The binder covered a mostly helical face of its target, an IMS import disulfide relay-system CHCH-CHCH-like Cx9C domain-containing protein from Chlorellaceae. On this face, leucine, methionine and aromatic side chains lay among polar and charged ones.

Target sequence: MWPFKGEKPLTEEQQARLRRKCGLMVVTLRNCLAANKTRPGTCNNLDTQVVHCYAEVLDPALAAAHEDCFTKAVNSRRDPPYTACQGQAQAMRSALAKRKLYPFADR

Starting nanobody (VHH): EVQLVESGGGLVQAGGSLRLFCAASGFTVRFYPIAWLRQAPGKRREWVALIFPRGFKYYADSVKDRFTISRDNAKNTVSLQMNSLKPEDTAIYFCARDGDDGGILWGQGTQVTVSS

In silico complex, binder last:
Amino acid sequence: MWPFKGEKPLTEEQQARLRRKCGLMVVTLRNCLAANKTRPGTCNNLDTQVVHCYAEVLDPALAAAHEDCFTKAVNSRRDPPYTACQGQAQAMRSALAKRKLYPFADR
Amino acid sequence: EVQLVESGGGLVQAGGSLRLFCAASGFTVRFYPIAWLRQAPGKRREWVALIFPRGFKYYADSVKDRFTISRDNAKNTVSLQMNSLKPEDTAIYFCARDGDDGGILWGQGTQVTVSS
Repeated sequence: MWPFKGEKPLTEEQQARLRRKCGLMVVTLRNCLAANKTRPGTCNNLDTQVVHCYAEVLDPALAAAHEDCFTKAVNSRRDPPYTACQGQAQAMRSALAKRKLYPFADR
Repeated sequence: EVQLVESGGGLVQAGGSLRLFCAASGFTVRFYPIAWLRQAPGKRREWVALIFPRGFKYYADSVKDRFTISRDNAKNTVSLQMNSLKPEDTAIYFCARDGDDGGILWGQGTQVTVSS
């Protein structure tokens, strides 16, 4: 039998954690995107934070890698670290996209 | 029992300042995104500000640079400092968290009235 690897369905616990921890973030991001359709990039930092919230539930190692990088950037006293940790952020986005959970806005 | 209680509202003249407080009980605010929203008469509830567990803050364009959201982990509160208030800021202000059942947990709200 050939191994078949597909996207795993979310467990009930994962779905509940996403709703409990990330729901307001998703709504806020969708509102940001709707308000800024003509200003690309305006919502990118918010997008990264929501991606991290989902990864904490679904891909904890990727979330931890981003958290380590993000904490170092914040501790260097730089204003928002939206340009930091791009590699870790992209890894989380790619993992969520394979699950068909990213991007968060369909428009 | 998970609860949010808003306070600090009142009547203030345009150009004035107010600070709102959201007191949480039954959970620890630093582990949840906490939002401030507002609803003016006859209008939909609109987003004002959000603070993430990681400390990231988001503001609606209409309040950016005038309002500041903050969290006091020792007091288990989130606050909203509102400066340079305008009559358009008149609304009931609510703090909110994601509910355990997928809905939104709201406080009762606090009225802010800005006179011209």

Residues are numbered sequentially along each chain, without an antibody numbering scheme. All structures and binding effects here were computed, and only experiments could confirm them. Each mutant was made from the current lead, initially the starting nanobody, and compared with it.

## Mutant 1: position 58

Y58→E replaced a CDR2 tyrosine that lay against target T28, C32 and L46. The mutant scored below the current lead and was dropped. Glutamate kept only L46, while binder W47 traded target L24, V27 and N31 for T28. A charged, flexible side chain probably covered this largely nonpolar patch less well than a ring.

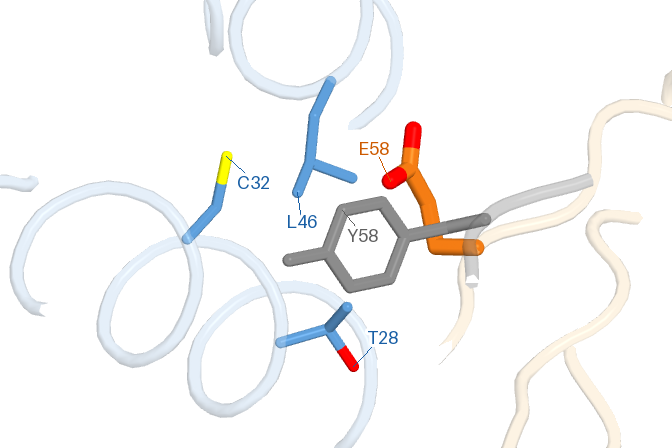
Y58→E near target T28, C32 and L46, with the old side chain gray, the new one orange and target residues blue, as in all close-ups. Dashes in these pictures mark polar contacts in a single prediction; some don't hold up in repeat predictions, and the text doesn't count them.

## Mutant 2: position 54

R54→L removed a CDR2 arginine that hydrogen-bonded to target Q49, H52 and H66, rested on H52 and F70, and formed a salt bridge with E67. The change was predicted to be very harmful, and no reliable binding pose emerged. Leucine has neither the charge nor the hydrogen-bond donors that this polar cluster apparently required.

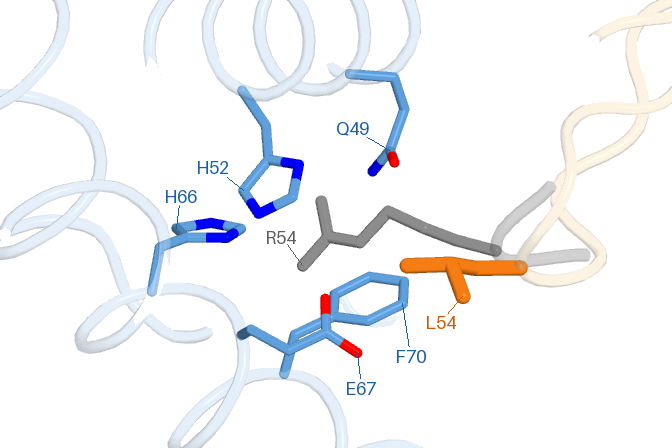
R54→L, overlaid on the earlier pose, with target Q49, H52, H66, E67 and F70.

## Mutant 3: positions 53, 97 and 102

P53→E, R97→N and G102→D came together. The proline touched target M25, the arginine grazed R20 and L24, and the glycine grazed R19. This mutant scored far below the current lead and could not be placed with confidence. The added negative charge or altered loop shapes may have been responsible, but no change was tested alone.

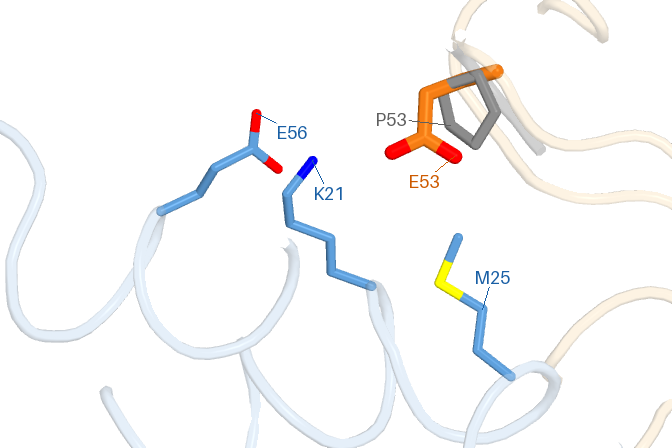
P53→E with target K21, M25 and E56.

## Mutant 4: position 52

F52→L exchanged a CDR2 ring that contacted target M25, L46 and Q49. It was predicted to be helpful, and the mutant became the current lead. Leucine retained M25 and Q49. Binder A35 now reached target L24, and W47 packed against and hydrogen-bonded to T28, while CDR1 lost its contacts with R20 and K21. The smaller side chain may have let the nanobody settle differently on the helices.

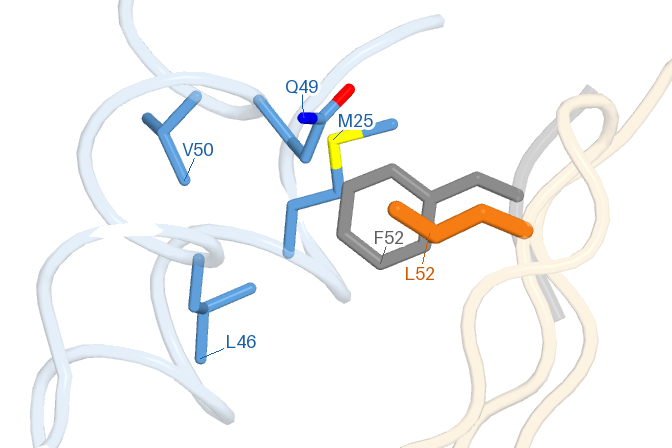
F52→L among target M25, L46, Q49 and V50.

## Mutant 5: positions 54, 58 and 100

R54→H altered the arginine in the polar cluster, Y58→N a tyrosine now hydrogen-bonded to target N45 and touching L46, and D100→Y an aspartate that brushed R20. The combination scored far below the current lead, with no dependable pose. Histidine is shorter than arginine and usually neutral, so a lost salt bridge was plausible, though the other changes could have contributed.

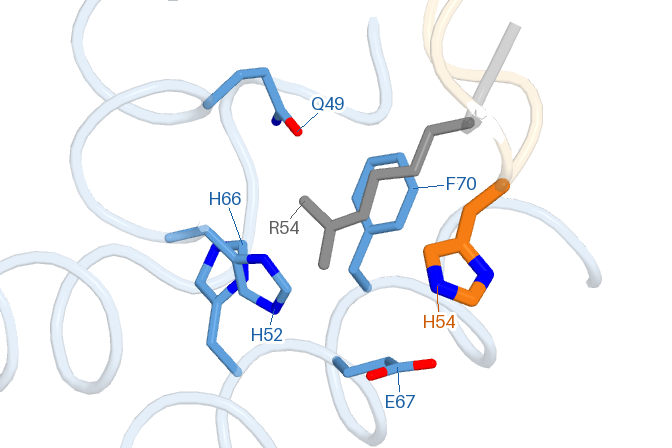
R54→H beside target Q49, H52, H66, E67 and F70.

## Mutant 6: positions 35, 50 and 56

This mutant combined A35→P, L50→Y and F56→Y. The alanine touched target L24, the leucine M25 and T28, and the phenylalanine N45, Q49, F70 and Y82. The set was predicted to be severely harmful and left the pose uncertain. Proline may have disturbed a strand, or the larger tyrosines may have crowded the interface.

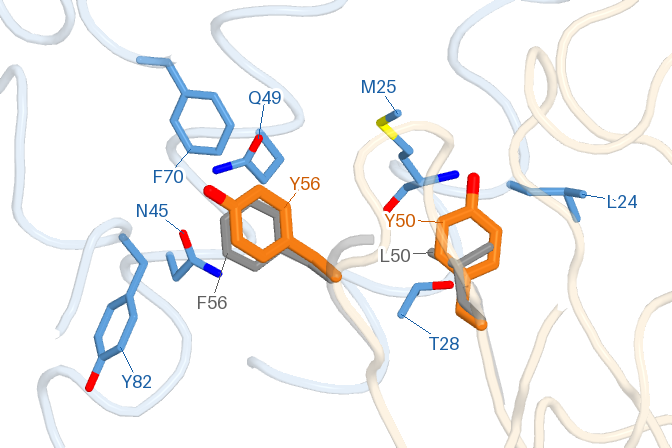
F56→Y and L50→Y, overlaid on the earlier pose, with target L24, M25, T28, N45, Q49, F70 and Y82.

## Mutant 7: positions 31, 56 and 58

F31→N changed a CDR1 residue with no stable target contact. With it came F56→L, at the ring touching target N45, Q49, F70 and Y82, and Y58→F, at the tyrosine engaging N45 and L46. The mutant scored above the current lead and replaced it.

Binder N31 made no stable contact either, L56 kept target Q49 and F70, and F58 lay across N45, L46 and Q49. Hydrogen bonds from binder W47 to target T28 and from R54 to H52 disappeared, as did the tyrosine's. Better nonpolar fit may have outweighed these losses, although no single change could be credited.

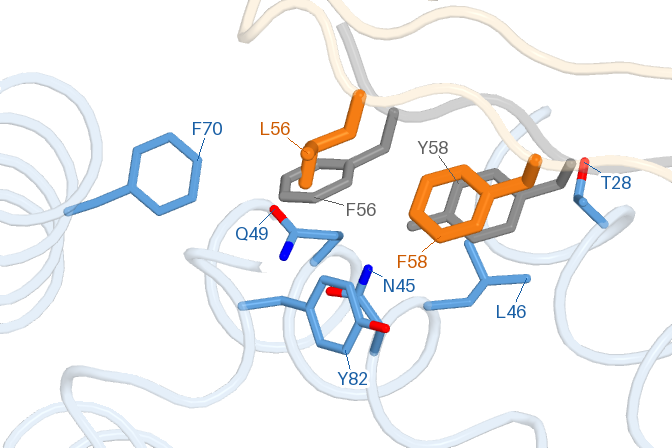
F56→L and Y58→F with target T28, N45, L46, Q49, F70 and Y82.

## Mutant 8: position 104

I104→L moved a side-chain branch in a CDR3 residue resting on target L24. The prediction was that it was harmful, so isoleucine stayed. Leucine still touched L24, and binder D100 gained a contact with target R20, which left the drop unexplained.

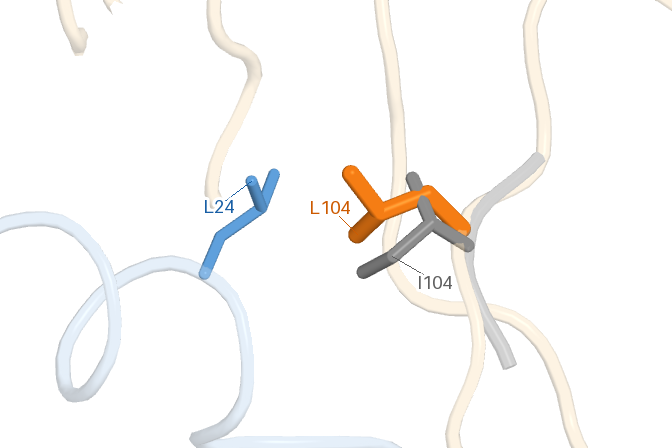
I104→L next to target L24.

## Mutant 9: position 29

V29→A trimmed a CDR1 residue that had no lasting contact with the target. It scored above the current lead and was carried forward. Alanine also stayed clear of the target, but binder L56 and F58 now touched target Y82, and the backbone of K57 hydrogen-bonded to it. The benefit was presumably indirect, perhaps through a shift in the loops.

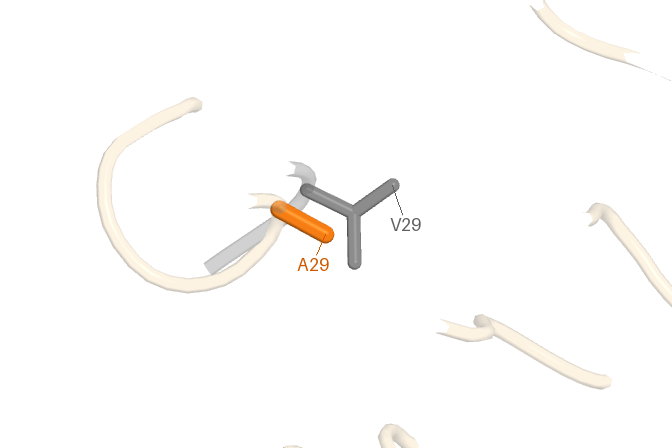
V29→A, with no target residue close enough to be drawn.

## Mutant 10: positions 56, 100 and 102

L56→D replaced the leucine against target Q49, F70 and Y82, while D100→L and G102→N altered residues that skimmed R20 and, for the glycine, R19. Together they were predicted to be strongly harmful, and no convincing pose was found. Placing a carboxylate against two aromatic rings was a likely cost, though it was not isolated.

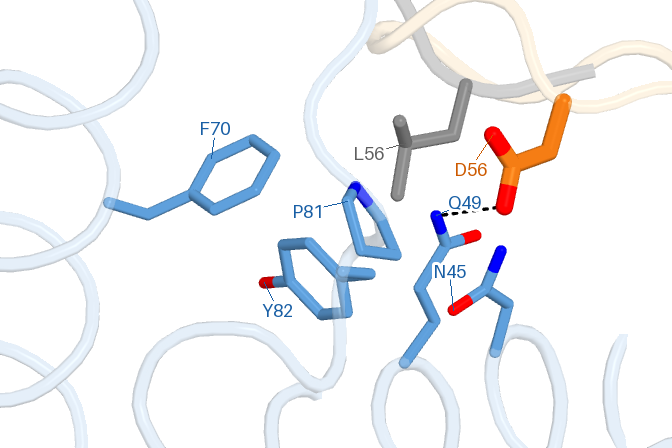
L56→D with target N45, Q49, F70, P81 and Y82.

## Mutant 11: positions 53, 103 and 104

P53→I and G103→N, at positions without steady target contacts, accompanied I104→L, at the residue on target L24. This mutant scored above the current lead, and all three changes were kept. Binder I53 and N103 made no steady contacts, and L104 stayed on L24. In the framework, W47 gained a backbone hydrogen bond to target N31, and D61 a hydrogen bond to N36. Since I104→L alone had scored below an earlier lead, the gain probably depended on its companions or the changed background.

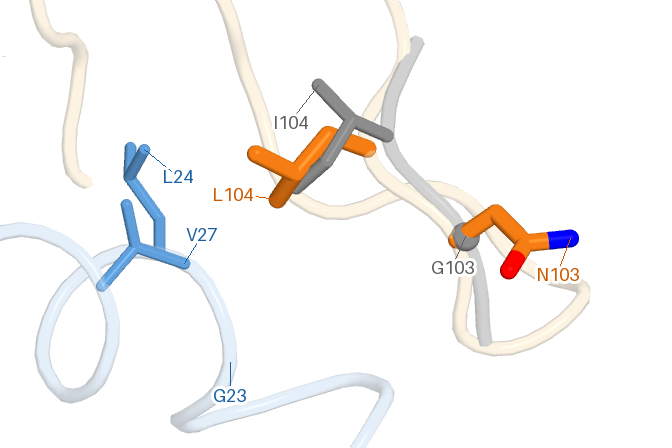
I104→L and G103→N near target G23, L24 and V27.

## Mutant 12: positions 29, 31 and 52

A29→V, N31→F and L52→F restored three starting residues. Of those replaced, only the leucine had stable contacts, with target M25 and Q49. The mutant scored far below the current lead and lacked a trustworthy pose. This agreed with the earlier single changes at 29 and 52, whose smaller side chains seemed to suit the fit.

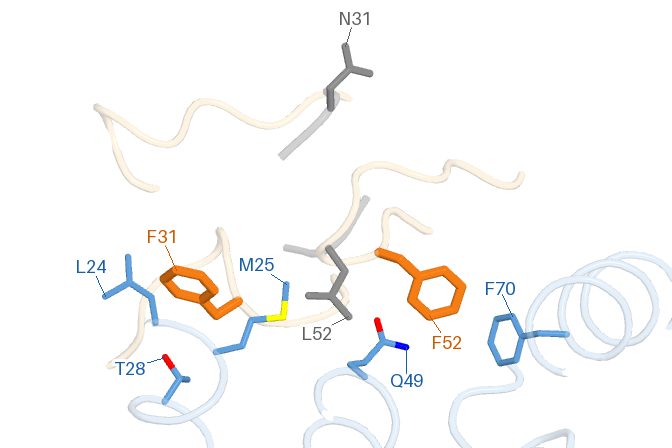
L52→F and N31→F with target L24, M25, T28, Q49 and F70.

## Mutant 13: position 58

F58→L removed a ring spanning target N45, L46, Q49 and Y82. The change was predicted to be harmful and was not kept. Leucine reached only L46. Binder W47, D61 and L104 picked up contacts, but L50 lost target L24 and T28, and R54 lost H52. Being nonpolar was apparently not enough here without the ring's breadth.

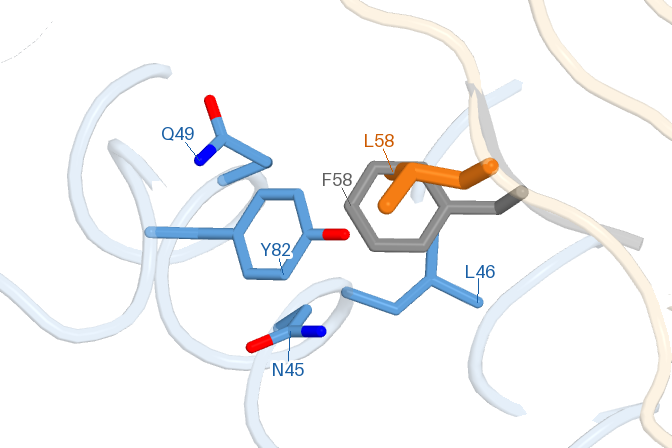
F58→L facing target N45, L46, Q49 and Y82.

## Mutant 14: positions 56, 58 and 104

L56→F, F58→Y and L104→I also restored starting residues. Binder L56 touched target Q49, F70 and Y82, F58 touched N45, L46, Q49 and Y82, and L104 touched L24. The result scored far below the current lead.

Binder F56 added target N45, Y58 hydrogen-bonded to N45 and packed only on L46, and I104 kept L24. R54 regained its bond to target H52, but W47 lost C32 and the backbone bond to N31, and K57 lost its bond to Y82. The bulkier CDR2 pair may have displaced these neighbors.

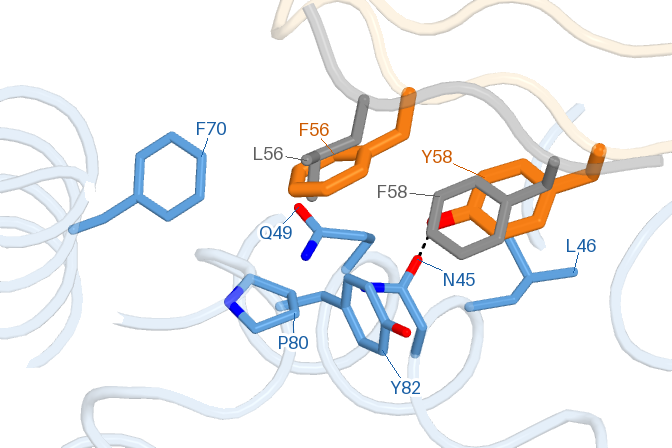
L56→F and F58→Y with target N45, L46, Q49, F70, P80 and Y82.

## Mutant 15: positions 54, 56 and 104

R54→Y replaced the arginine engaging target Q49, H52, H66, E67 and F70. It came with L56→I, at the leucine on Q49, F70 and Y82, and L104→M, at the one on L24. A very harmful effect was predicted, and the binding pose was unresolved. As in the other mutants at 54, losing the positive charge was a likely cause, though the accompanying changes could also have mattered.

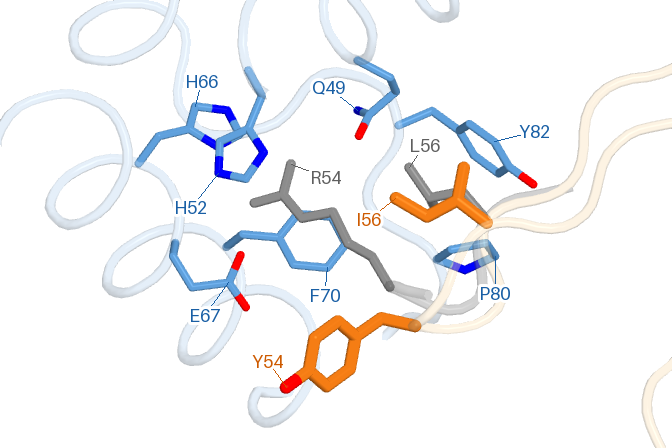
R54→Y and L56→I, overlaid on the earlier pose, with target Q49, H52, H66, E67, F70, P80 and Y82.

## Mutant 16: position 50

L50→G deleted a side chain lying on target L24 and T28. The mutant scored far below the current lead, and no pose was well defined. Glycine probably left a cavity in the interface and may have loosened the strand.

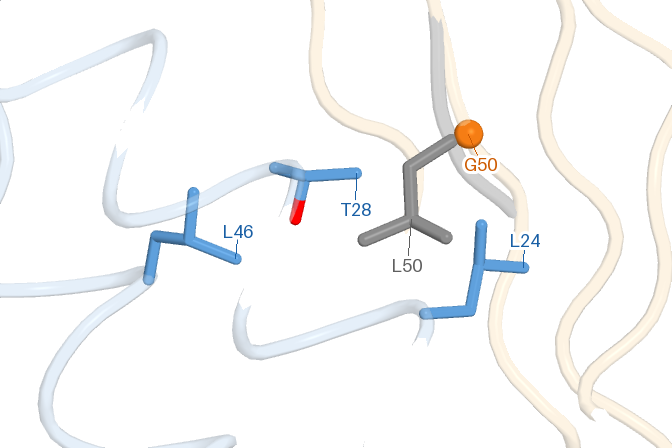
L50→G, overlaid on the earlier pose, with target L24, T28 and L46.

## Mutant 17: position 57

K57→V changed a residue whose backbone hydrogen-bonded to target Y82. It was predicted to be harmless, scoring about level with the current lead, which kept its lysine. Valine preserved the bond, as expected for an interaction made by the main chain.

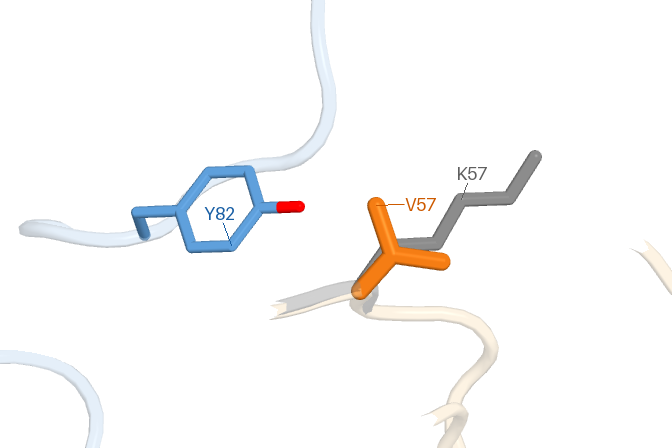
K57→V beside target Y82.

## What the predictions favored

Mutant 11 was the best design. It scored far above the start and had a confidently modelled interface, carrying V29→A, F31→N, F52→L, P53→I, F56→L, Y58→F, G103→N and I104→L.

Final sequence: EVQLVESGGGLVQAGGSLRLFCAASGFTARNYPIAWLRQAPGKRREWVALILIRGLKFYADSVKDRFTISRDNAKNTVSLQMNSLKPEDTAIYFCARDGDDGNLLWGQGTQVTVSS

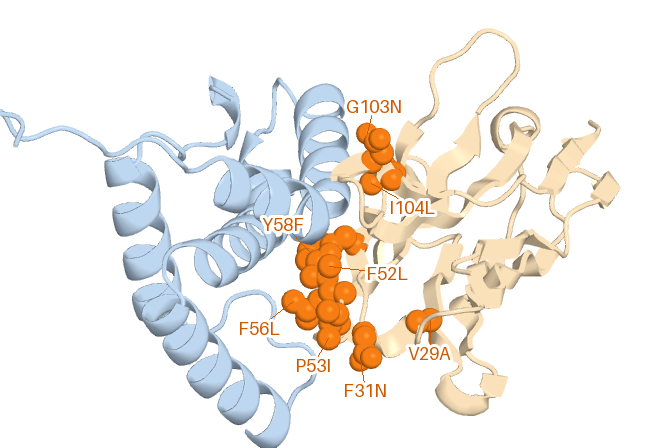
The final complex, with the target pale blue, the binder pale orange and side chains that differ from the start as orange spheres.

The predictions favored a binder led by CDR2. Arginine at 54 paired with target E67 and hydrogen-bonded to Q49 and H66. Around it, medium-sized nonpolar side chains suited the surface: L50 on target L24 and T28, L52 on M25 and Q49, and L56 on Q49, F70 and Y82. Position 58 did best with a phenylalanine ring across target N45, L46, Q49 and Y82, while 57 accepted lysine or valine.

Binder W47 on target T28, N31 and C32, and D98 bonded to the backbone of G23 and L24, supported the interface but were never varied. A small residue at binder position 29 was favored despite making no stable contact.

The predictions argued against replacing R54, emptying position 50, enlarging 52, or giving up the ring at 58. Mutants with acidic residues at 56 or 58, or tyrosine at 50, also fared poorly, although only glutamate at 58 was tested alone.